Side-chain swaps in an antibody against a colicin immunity protein

The surface this antibody covers is mostly helical, with a loop alongside, and it mixes acidic side chains with aromatic and other greasy patches. It belongs to a colicin immunity protein from Enterobacterales. The binder is an antibody Fv, made of a heavy-chain and a light-chain variable domain.

Target sequence: MSIKLIDLTKKLVLSQISASDFEIQFFSLWREESNSGLLSKDSKEISECLYVIFDLAERFTPDTERSDIEIDEITLKKEAKLALEKFKFI

Starting design: VH: EVQLVQSGAEVKKPGASVKVSCKASGYISSAERMHWVRQAPGQGLEWIGYIIAVGGAATYARKFQGRVTMTADTSTSTVYMELSSLRSEDTAVYYCARYPIPLVDDRAYWGQGTLVTVSS VL: DVQVTQSPSSLSASVGDRVTITCRSSQSLERPAKLIFLSWYLHKPGKAPQLLIYEVSNRASGVPDRFSGSGSGTDFTLTISSLQPEDFATYYCQQSLSVSVTFGQGTKVEIK

Structure prediction before any mutation:
């Protein structure tokens, strides 16, 4: 069960880690849990929430010059919070 | 086994709109990206955007911003792509596609394609 | 947006030839945290595109081992070690650095 990825996302939303640190840790943990087979054992609710958060993390950039589909830290935190609320993890 | 089945061919006049459907049979999570890609005659593949059906969030290529709308119906496992203000240059085969999910699944699924012809 | 450019635009080859197609991106596809989504597709008229290689070098399920991918940074390569009759098609590289997807212009591989 990939609760560690959900918990990491909560830290981002609570501003306990920066968006840049979140990005690094999120993809590192994603690789680790994928390699151990843990991601494939998630409930539907966890899996769907994590895919939404994965999309947000991929679209995030710290760069000030962003394409139309890239997002900044403020948007990342806002949308990640909405995803956690929608799937009832907060 | 996953299959993506698209709606049939369409003939439209310039200025009209077209709405193409893509229904997934088999399991595809509603949180997965469903992409739309087209190929005009004699041209290469062109990405239009994707939708995540849960929540209905869509991301569009800059070229199509303002003319494309993607929607989803999770109860029927169907996504839609609507292209408005059609021009002759929009004549193409339109595909829905699900790309591999990084480190989860190495499979790509493509719909059979929908020919949209825009002619006066 | 990240642009990708393929070389060559077309080539003629015989069955059994080794074929190399290159893809160059306008900026590095390597980001410290992110996965590299550089893929290769095969496309024949009247058929849906077929995934060959994903994440630079991984063969998709069912793809013969004569297909291989490599590269890093801005430069990526698809190699067909021994061209077969079914391999005459158009090949596309695809990138998704910031989830904005860009296809190369295509490389048409034709029978000599």
């Amino acid at each position: 069960m990939s609760i560690k990825l959900i918990d990491l996302t909560k830290k981002l939303v609570l501003s306990q880690i920066s968006a840049s640190d979140f990005e690094i840790q999120f993809f590192s943990l994603w690789r680790e849990e994928s390699n151990s087979g843990l991601l494939s054992k998630d409930s539907k609710e966890i899996s769907e929430c994590l895919y939404v958060i994965f999309d947000l993390a991929e679209r995030f950039t710290p760069d000030t010059e962003r394409s139309d589909i890239e997002i900044d830290e403020i948007t990342l935190k806002k949308e990640a919070k909405l995803a956690l609320e929608k799937f009832k993890f907060i | 086994e996953v299959q993506l089945v698209q709606s049939g061919a369409e003939v439209k006049k310039p200025g009209a709109s077209v709405k193409v459907s893509c229904k997934a049979s088999g399991y595809i999570s509603s949180a997965e990206r469903m992409h739309w890609v087209r190929q005009a005659p004699g041209q290469g593949l062109e990405w239009i955007g994707y939708i995540i059906a849960v929540g209905g969030a869509a991301t569009y290529a800059r070229k199509f911003q303002g003319r494309v709308t993607m929607t989803a119906d999770t109860s029927t496992s169907t996504v839609y792509m609507e292209l408005s203000s059609l021009r002759s240059e929009d004549t193409a085969v339109y595909y829905c596609a699900r790309y591999p999910i990084p480190l989860v699944d190495d499979r790509a699924y493509w719909g059979q394609g929908t020919l949209v012809t825009v002619s006066s | 947006d990240v642009q990708v450019t393929q070389s060559p635009s077309s080539l003629s080859a015989s069955v059994g030839d080794r074929v190399t197609i290159t893809c160059r991106s306008s900026q590095s596809l390597e980001r410290p945290a992110k996965l590299i989504f550089l893929s290769w597709y095969l496309h024949k008229p009247g058929k849906a595109p077929q995934l060959l290689i994903y994440e630079v070098s991984n063969r998709a399920s069912g793809v013969p081992d004569r297909f291989s991918g490599s590269g890093s940074g801005t430069d990526f390569t698809l190699t067909i070690s021994s061209l077969q009759p079914e391999d005459f098609a158009t090949y596309y590289c695809q990138q998704s650095l910031s989830v904005s997807v860009t296809f190369g212009q295509g490389t048409k591989v034709e029978i000599k």

Nothing here is measured: the structures are computed, and each effect on binding is a model's judgment of the predicted interface. Residues are numbered sequentially along each chain shown, not by an antibody scheme, and the antibody's binding loops are called CDRs. Each trial applies its swaps to the reference, the best design so far, and is compared with it. The starting design is the first reference.

1. Heavy-chain A31K is predicted to weaken binding. In CDR-H1, the small alanine rests against target Glu48 and Tyr51. A lysine might seem a natural partner for the glutamate, but the model cannot place it reliably. Poor accommodation of the long side chain is therefore only a possible explanation. The alanine stays.

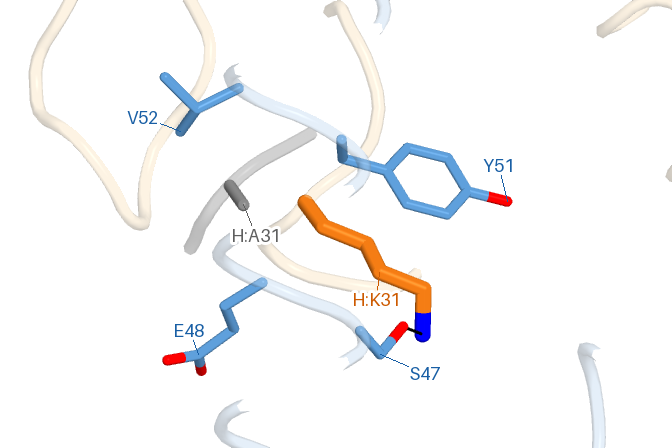
Heavy-chain A31K, with the old side chain in gray, the new one in orange, and target residues including Glu48 and Tyr51 in blue. Dashes in these pictures mark polar contacts in a single prediction; the text follows the consensus of the predictions, so the two can differ.

2. Heavy-chain V54Q with light-chain A33H leaves predicted affinity about the same. Heavy-chain Val54 in CDR-H2 lies against target Phe87, whereas glutamine finds no lasting partner. Light-chain Ala33 in CDR-L1 touches target Glu23 and Ile24, and histidine keeps only the latter. Contacts elsewhere are both gained and lost, which may even out the result. Neither swap is kept.

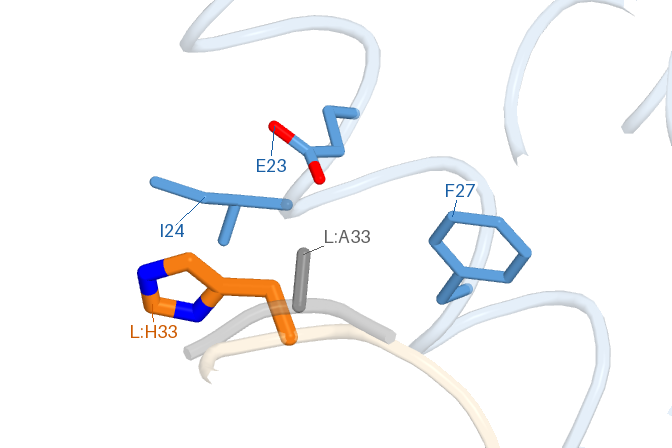
Light-chain A33H beside target Glu23, Ile24 and Phe27.

3. With heavy-chain G55L, the antibody is predicted to bind much more tightly. Glycine at this CDR-H2 position has no side chain and only grazes target Lys86. Leucine settles against both target Val52 and Lys86. A lysine has a long hydrocarbon stem, so it and the valine probably offer a greasy patch for leucine to cover. This design becomes the reference.

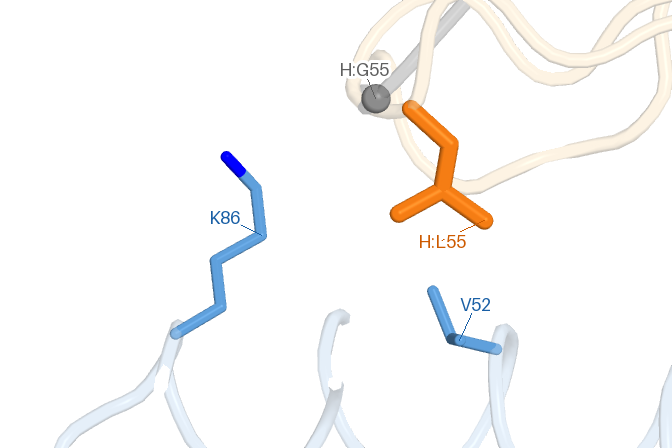
Heavy-chain G55L with target Val52 and Lys86.

4. Heavy-chain S30T and L55D together are predicted to impair binding severely. At position 30, serine and threonine alike make only glancing contact with target Glu48. At position 55, aspartate gives up leucine's packing against target Val52 and Lys86 and merely brushes the valine. A short, charged group on a greasy patch is the likelier cause, though the trial does not separate the swaps. Both are dropped.

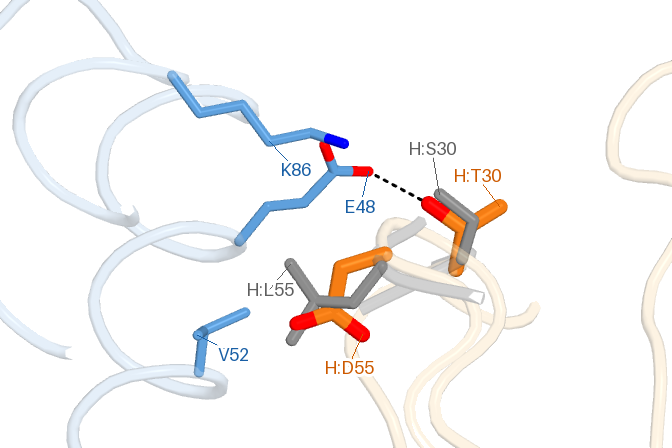
Heavy-chain S30T and L55D with target Glu48, Val52 and Lys86.

5. Predicted affinity increases with light-chain F37R. The phenylalanine in CDR-L1 has no consistent contact with the target in the reference. Arginine forms a salt bridge, a close pairing of opposite charges, with target Glu58. Its reach and positive charge appear to suit this acidic spot better than an uncharged ring does, and the swap joins the reference.

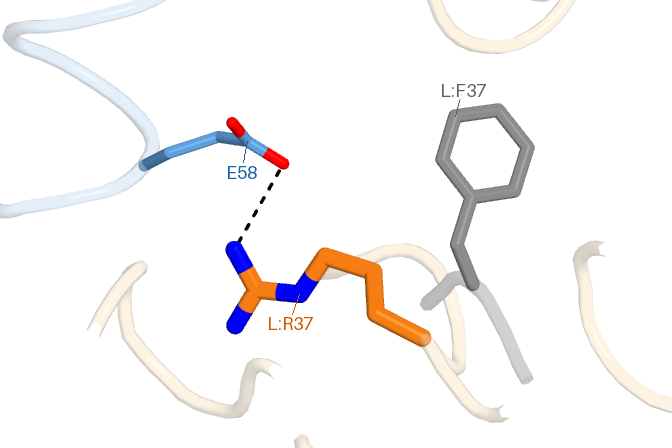
Light-chain F37R next to target Glu58.

6. Light-chain R31Q makes little difference to predicted binding. The CDR-L1 arginine forms a salt bridge with target Glu70, while glutamine holds no stable contact. That bridge seems to contribute little, as can happen when water competes for the charged groups. The reference keeps its arginine.

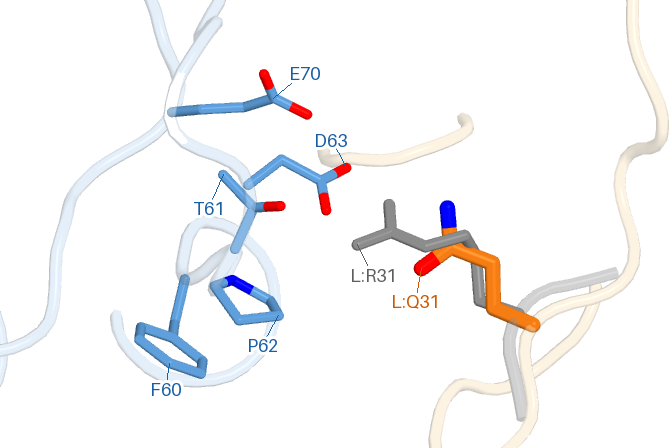
Light-chain R31Q near target Phe60, Thr61 and Glu70.

7. Heavy-chain L103K makes the antibody less likely to bind, by the model. The CDR-H3 leucine leans on target Trp30 and Arg31, and its backbone hydrogen-bonds to target Ser34. Lysine retains only a faint touch on that serine. Losing the backbone bond and bringing a positive charge near the target's arginine could both contribute. The swap is set aside.

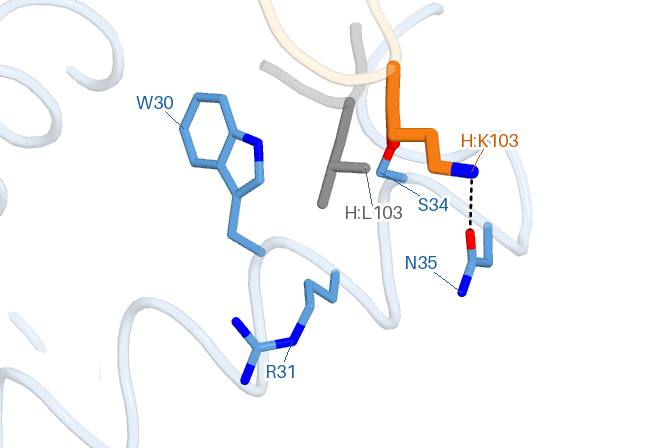
Heavy-chain L103K with target Trp30, Arg31 and Ser34.

8. Predicted affinity holds roughly steady with light-chain K34R. The CDR-L1 lysine pairs with target Glu23, lies against target Phe27 and hydrogen-bonds to the target backbone at Ala57 and Phe60. Arginine preserves these interactions and adds others, including a bond to the backbone of target Glu58. Lysine apparently already supplies what the site needs, and it stays.

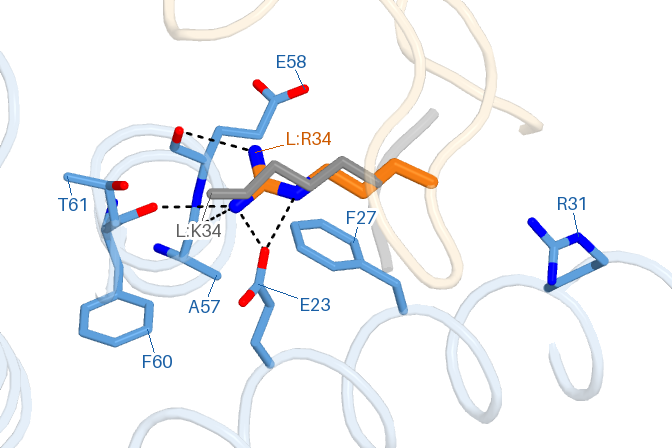
Light-chain K34R among target Glu23, Phe27, Ala57, Glu58 and Phe60.

9. The light-chain A33I variant is predicted to bind more weakly. Isoleucine keeps alanine's contacts with target Glu23 and Ile24 and also reaches target Phe27. However, neighboring light-chain Lys34 loses its hydrogen bond to the backbone of target Ala57. That bond also disappears without penalty in trial 6, so the contacts do not fully explain the decline. Alanine is retained.

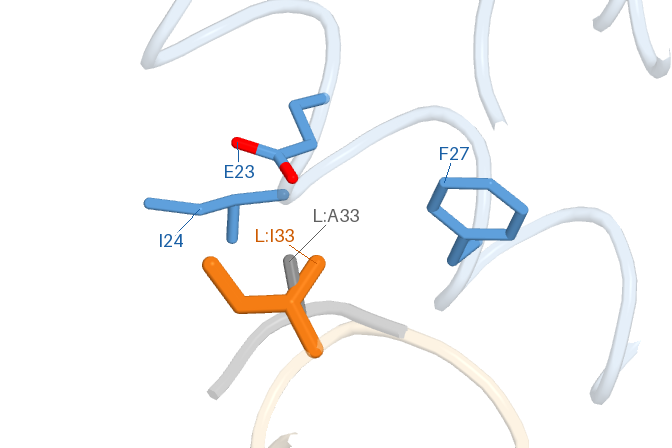
Light-chain A33I with target Glu23, Ile24 and Phe27.

10. Heavy-chain R33K is predicted to leave binding essentially unchanged. At this CDR-H1 position, both arginine and lysine sit against target Asp55 and form salt bridges with target Asp55 and Glu58. This suggests that either long, positive side chain can serve the acidic pair. The reference remains as it is.

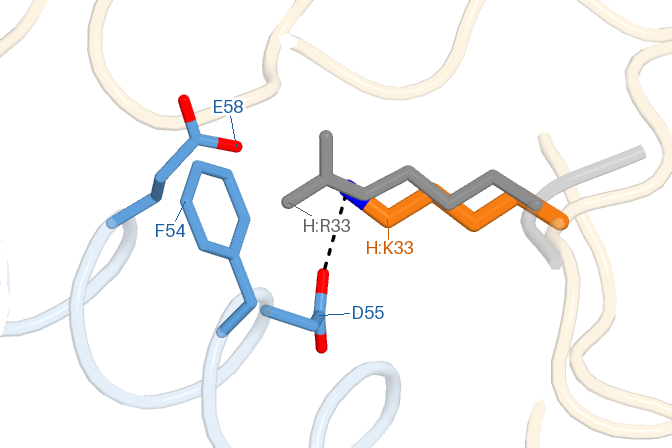
Heavy-chain R33K beside target Phe54, Asp55 and Glu58.

11. Predicted affinity decreases with light-chain A33F. Phenylalanine still touches target Ile24 and gains a hydrogen bond from its backbone to target Arg31, but it loses alanine's contact with target Glu23. Contacts also shift in the heavy chain. The ring may alter how the antibody sits, although size alone is an incomplete explanation, since histidine is tolerated within the pair of swaps in trial 2. Alanine stays again.

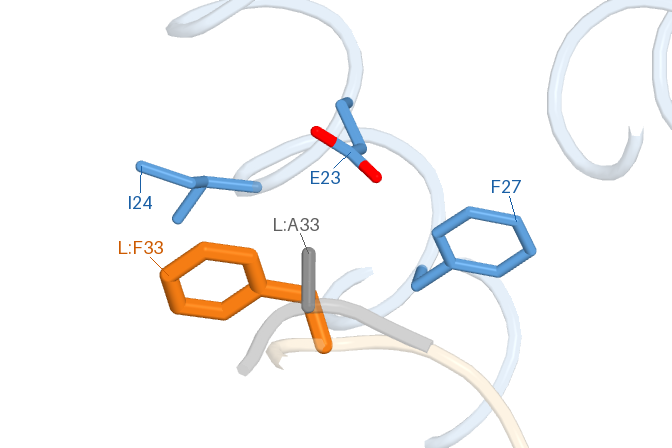
Light-chain A33F near target Glu23, Ile24 and Phe27.

12. Heavy-chain I52N is predicted to weaken binding greatly. The CDR-H2 isoleucine presses against target Asp55, which asparagine hardly reaches. Among other shifts, nearby heavy-chain Leu55 loses its contact with target Lys86, and new CDR-H1 hydrogen bonds to target Glu48 do not compensate. Although it faces a charged residue, isoleucine's branched, nonpolar shape probably fills space and supports the loop. It stays in the reference.

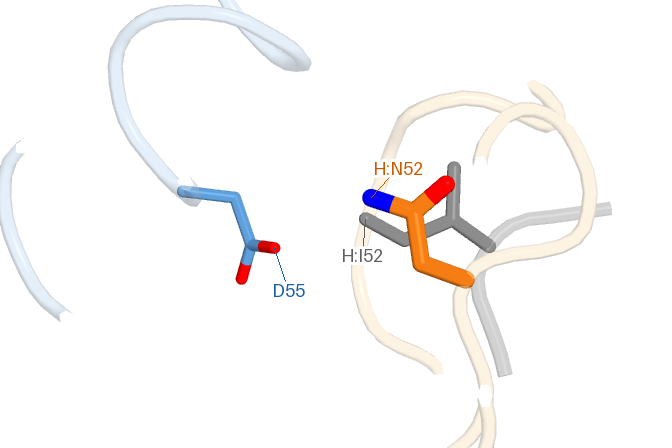
Heavy-chain I52N with target Asp55.

13. Light-chain L35F is predicted to improve binding. Leucine in this CDR-L1 position touches target Arg31 and Phe54. Phenylalanine keeps both and extends to target Phe27 and Trp30. A broad, flat ring plausibly fits this cluster of aromatic side chains more fully than leucine can. The variant becomes the reference.

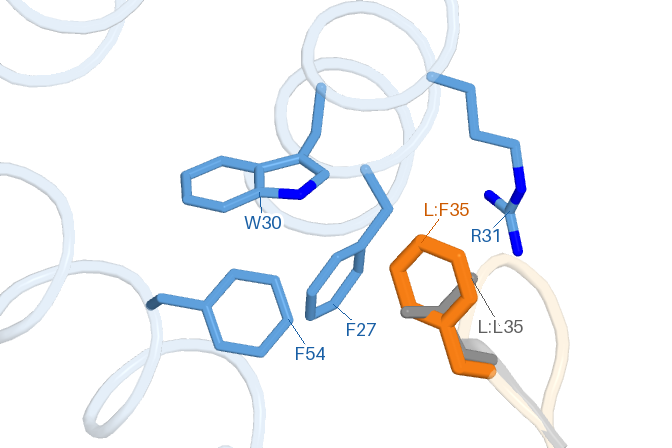
Light-chain L35F among target Phe27, Trp30, Arg31 and Phe54.

14. With light-chain F35Y, the antibody is predicted to bind more weakly. Tyrosine keeps the ring's contacts with target Phe27, Arg31 and Phe54 but loses target Trp30, as does heavy-chain Leu103. Tyrosine differs from phenylalanine only by a hydroxyl, so that polar group may be awkward to accommodate among these particular neighbors. Phenylalanine is retained.

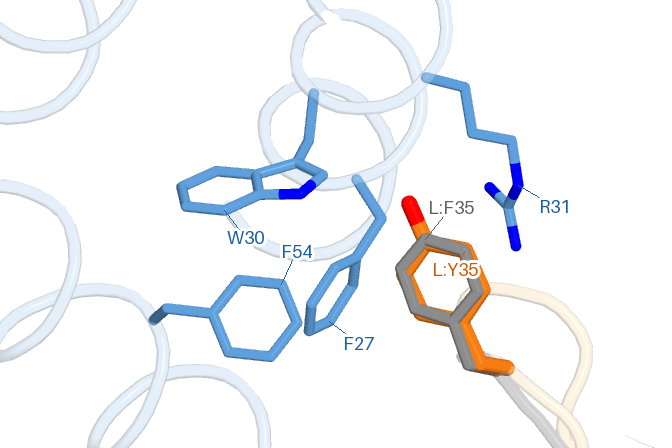
Light-chain F35Y with target Phe27, Trp30, Arg31 and Phe54.

15. Heavy-chain E32V has no clear effect on predicted affinity. Glutamate and valine both rest against target Tyr51 from CDR-H1. Since a charged side chain and a nonpolar one fare alike, this contact seems not to depend on charge. The swap is not carried forward.

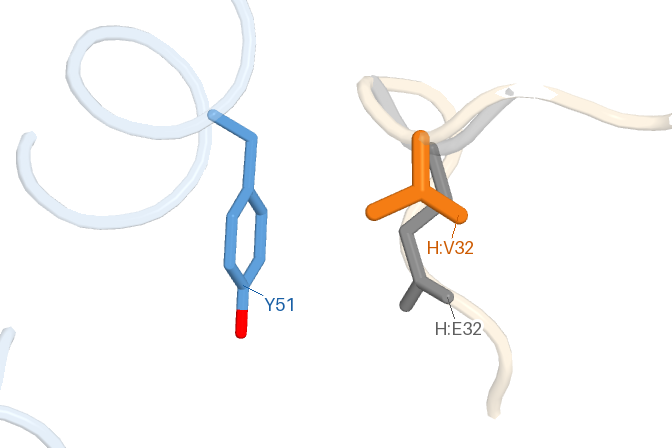
Heavy-chain E32V beside target Tyr51.

16. Light-chain K34R, now made in the reference carrying light-chain Phe35, is predicted to bind about equally well. Arginine keeps lysine's salt bridge to target Glu23 and its contact with target Phe27, while adding hydrogen bonds to target Arg31 and the backbone of target Ala57. As in trial 8, a richer set of contacts brings no predicted advantage, and lysine remains.

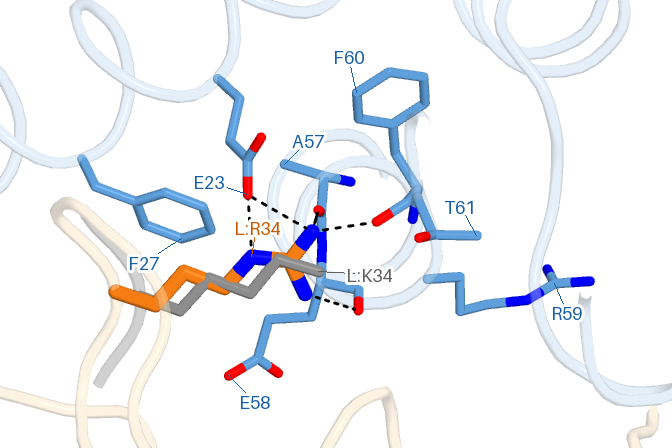
Light-chain K34R with target Glu23, Phe27, Ala57, Glu58 and Phe60.

17. Heavy-chain Y50F and L103G together are predicted to strengthen binding. In CDR-H2, phenylalanine lacks tyrosine's hydrogen bond to target Asp55 and only skims that residue and target Arg59. In CDR-H3, glycine sheds leucine's packing against target Trp30, Arg31 and Ser34 but keeps the backbone bond to the serine. New contacts elsewhere include a hydrogen bond from heavy-chain Thr59 to target Arg59. Smaller side chains may let the loops settle better, but neither swap can be credited alone. Both enter the reference.

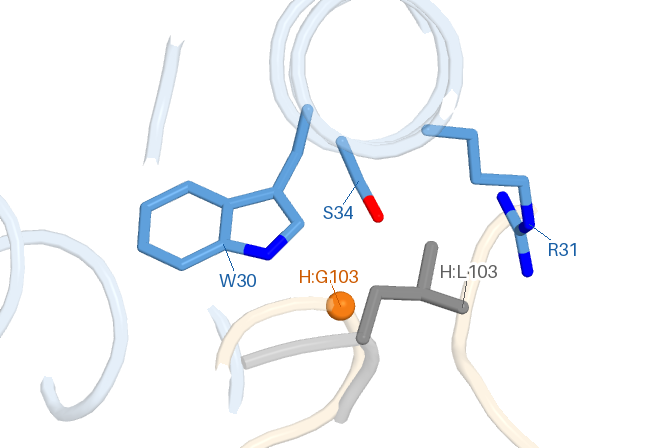
Heavy-chain L103G near target Trp30, Arg31 and Ser34.

18. Light-chain F35Y, repeated in this reference, leaves predicted binding about the same. This time tyrosine matches phenylalanine's contacts with target Phe27, Trp30, Arg31 and Phe54. Glycine at heavy-chain position 103 may leave room for the hydroxyl near the tryptophan, though heavy-chain position 50 has also changed since trial 14. A swap's effect can thus depend on the rest of the design. Phenylalanine stays.

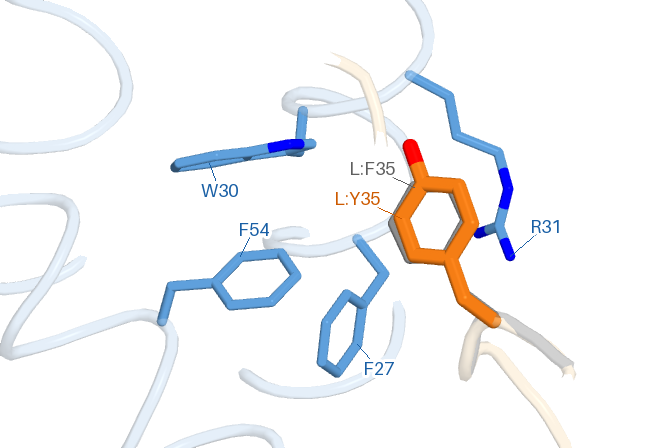
Light-chain F35Y among target Phe27, Trp30, Arg31 and Phe54.

The best design overall is the reference from trial 17, carrying heavy-chain Y50F, G55L and L103G with light-chain L35F and F37R. It is predicted to bind much more tightly than the starting design, and its interface is modelled with confidence.

Final design: VH: EVQLVQSGAEVKKPGASVKVSCKASGYISSAERMHWVRQAPGQGLEWIGFIIAVLGAATYARKFQGRVTMTADTSTSTVYMELSSLRSEDTAVYYCARYPIPGVDDRAYWGQGTLVTVSS VL: DVQVTQSPSSLSASVGDRVTITCRSSQSLERPAKFIRLSWYLHKPGKAPQLLIYEVSNRASGVPDRFSGSGSGTDFTLTISSLQPEDFATYYCQQSLSVSVTFGQGTKVEIK

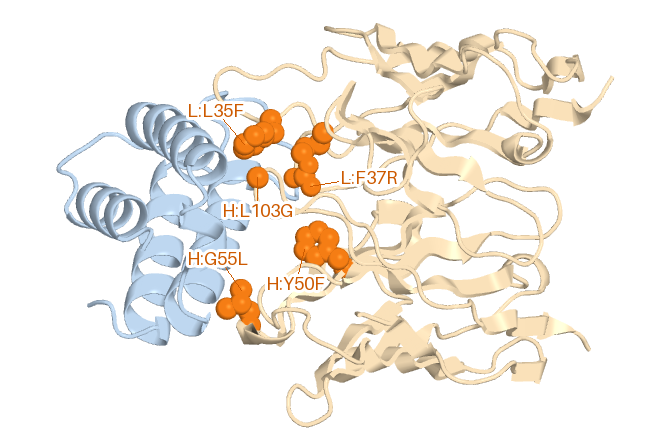
The final complex, with the target in pale blue, the binder in pale orange, and side chains that differ from the start as orange spheres.

Against this target, the predictions favor well-fitted nonpolar side chains at a few positions. These are leucine at heavy-chain 55 over target Val52 and Lys86, isoleucine at heavy-chain 52 against target Asp55, and phenylalanine at light-chain 35 among target Phe27, Trp30 and Phe54. They also favor phenylalanine at heavy-chain 50 and glycine at heavy-chain 103 as a pair, with the backbone bond to target Ser34 preserved.

For the acidic residues, the predictions favor long, positive partners, most clearly arginine at light-chain 37 facing target Glu58. Either arginine or lysine serves at heavy-chain 33, opposite target Asp55 and Glu58, and at light-chain 34, opposite target Glu23. The salt bridge from light-chain Arg31 to target Glu70 appears dispensable.

The predictions argue against short polar or acidic replacements for the nonpolar residues at heavy-chain 52 and 55, and against lysine at heavy-chain 31 or 103. At light-chain 33 they prefer alanine to isoleucine or phenylalanine, and at light-chain 35 tyrosine at best matches phenylalanine.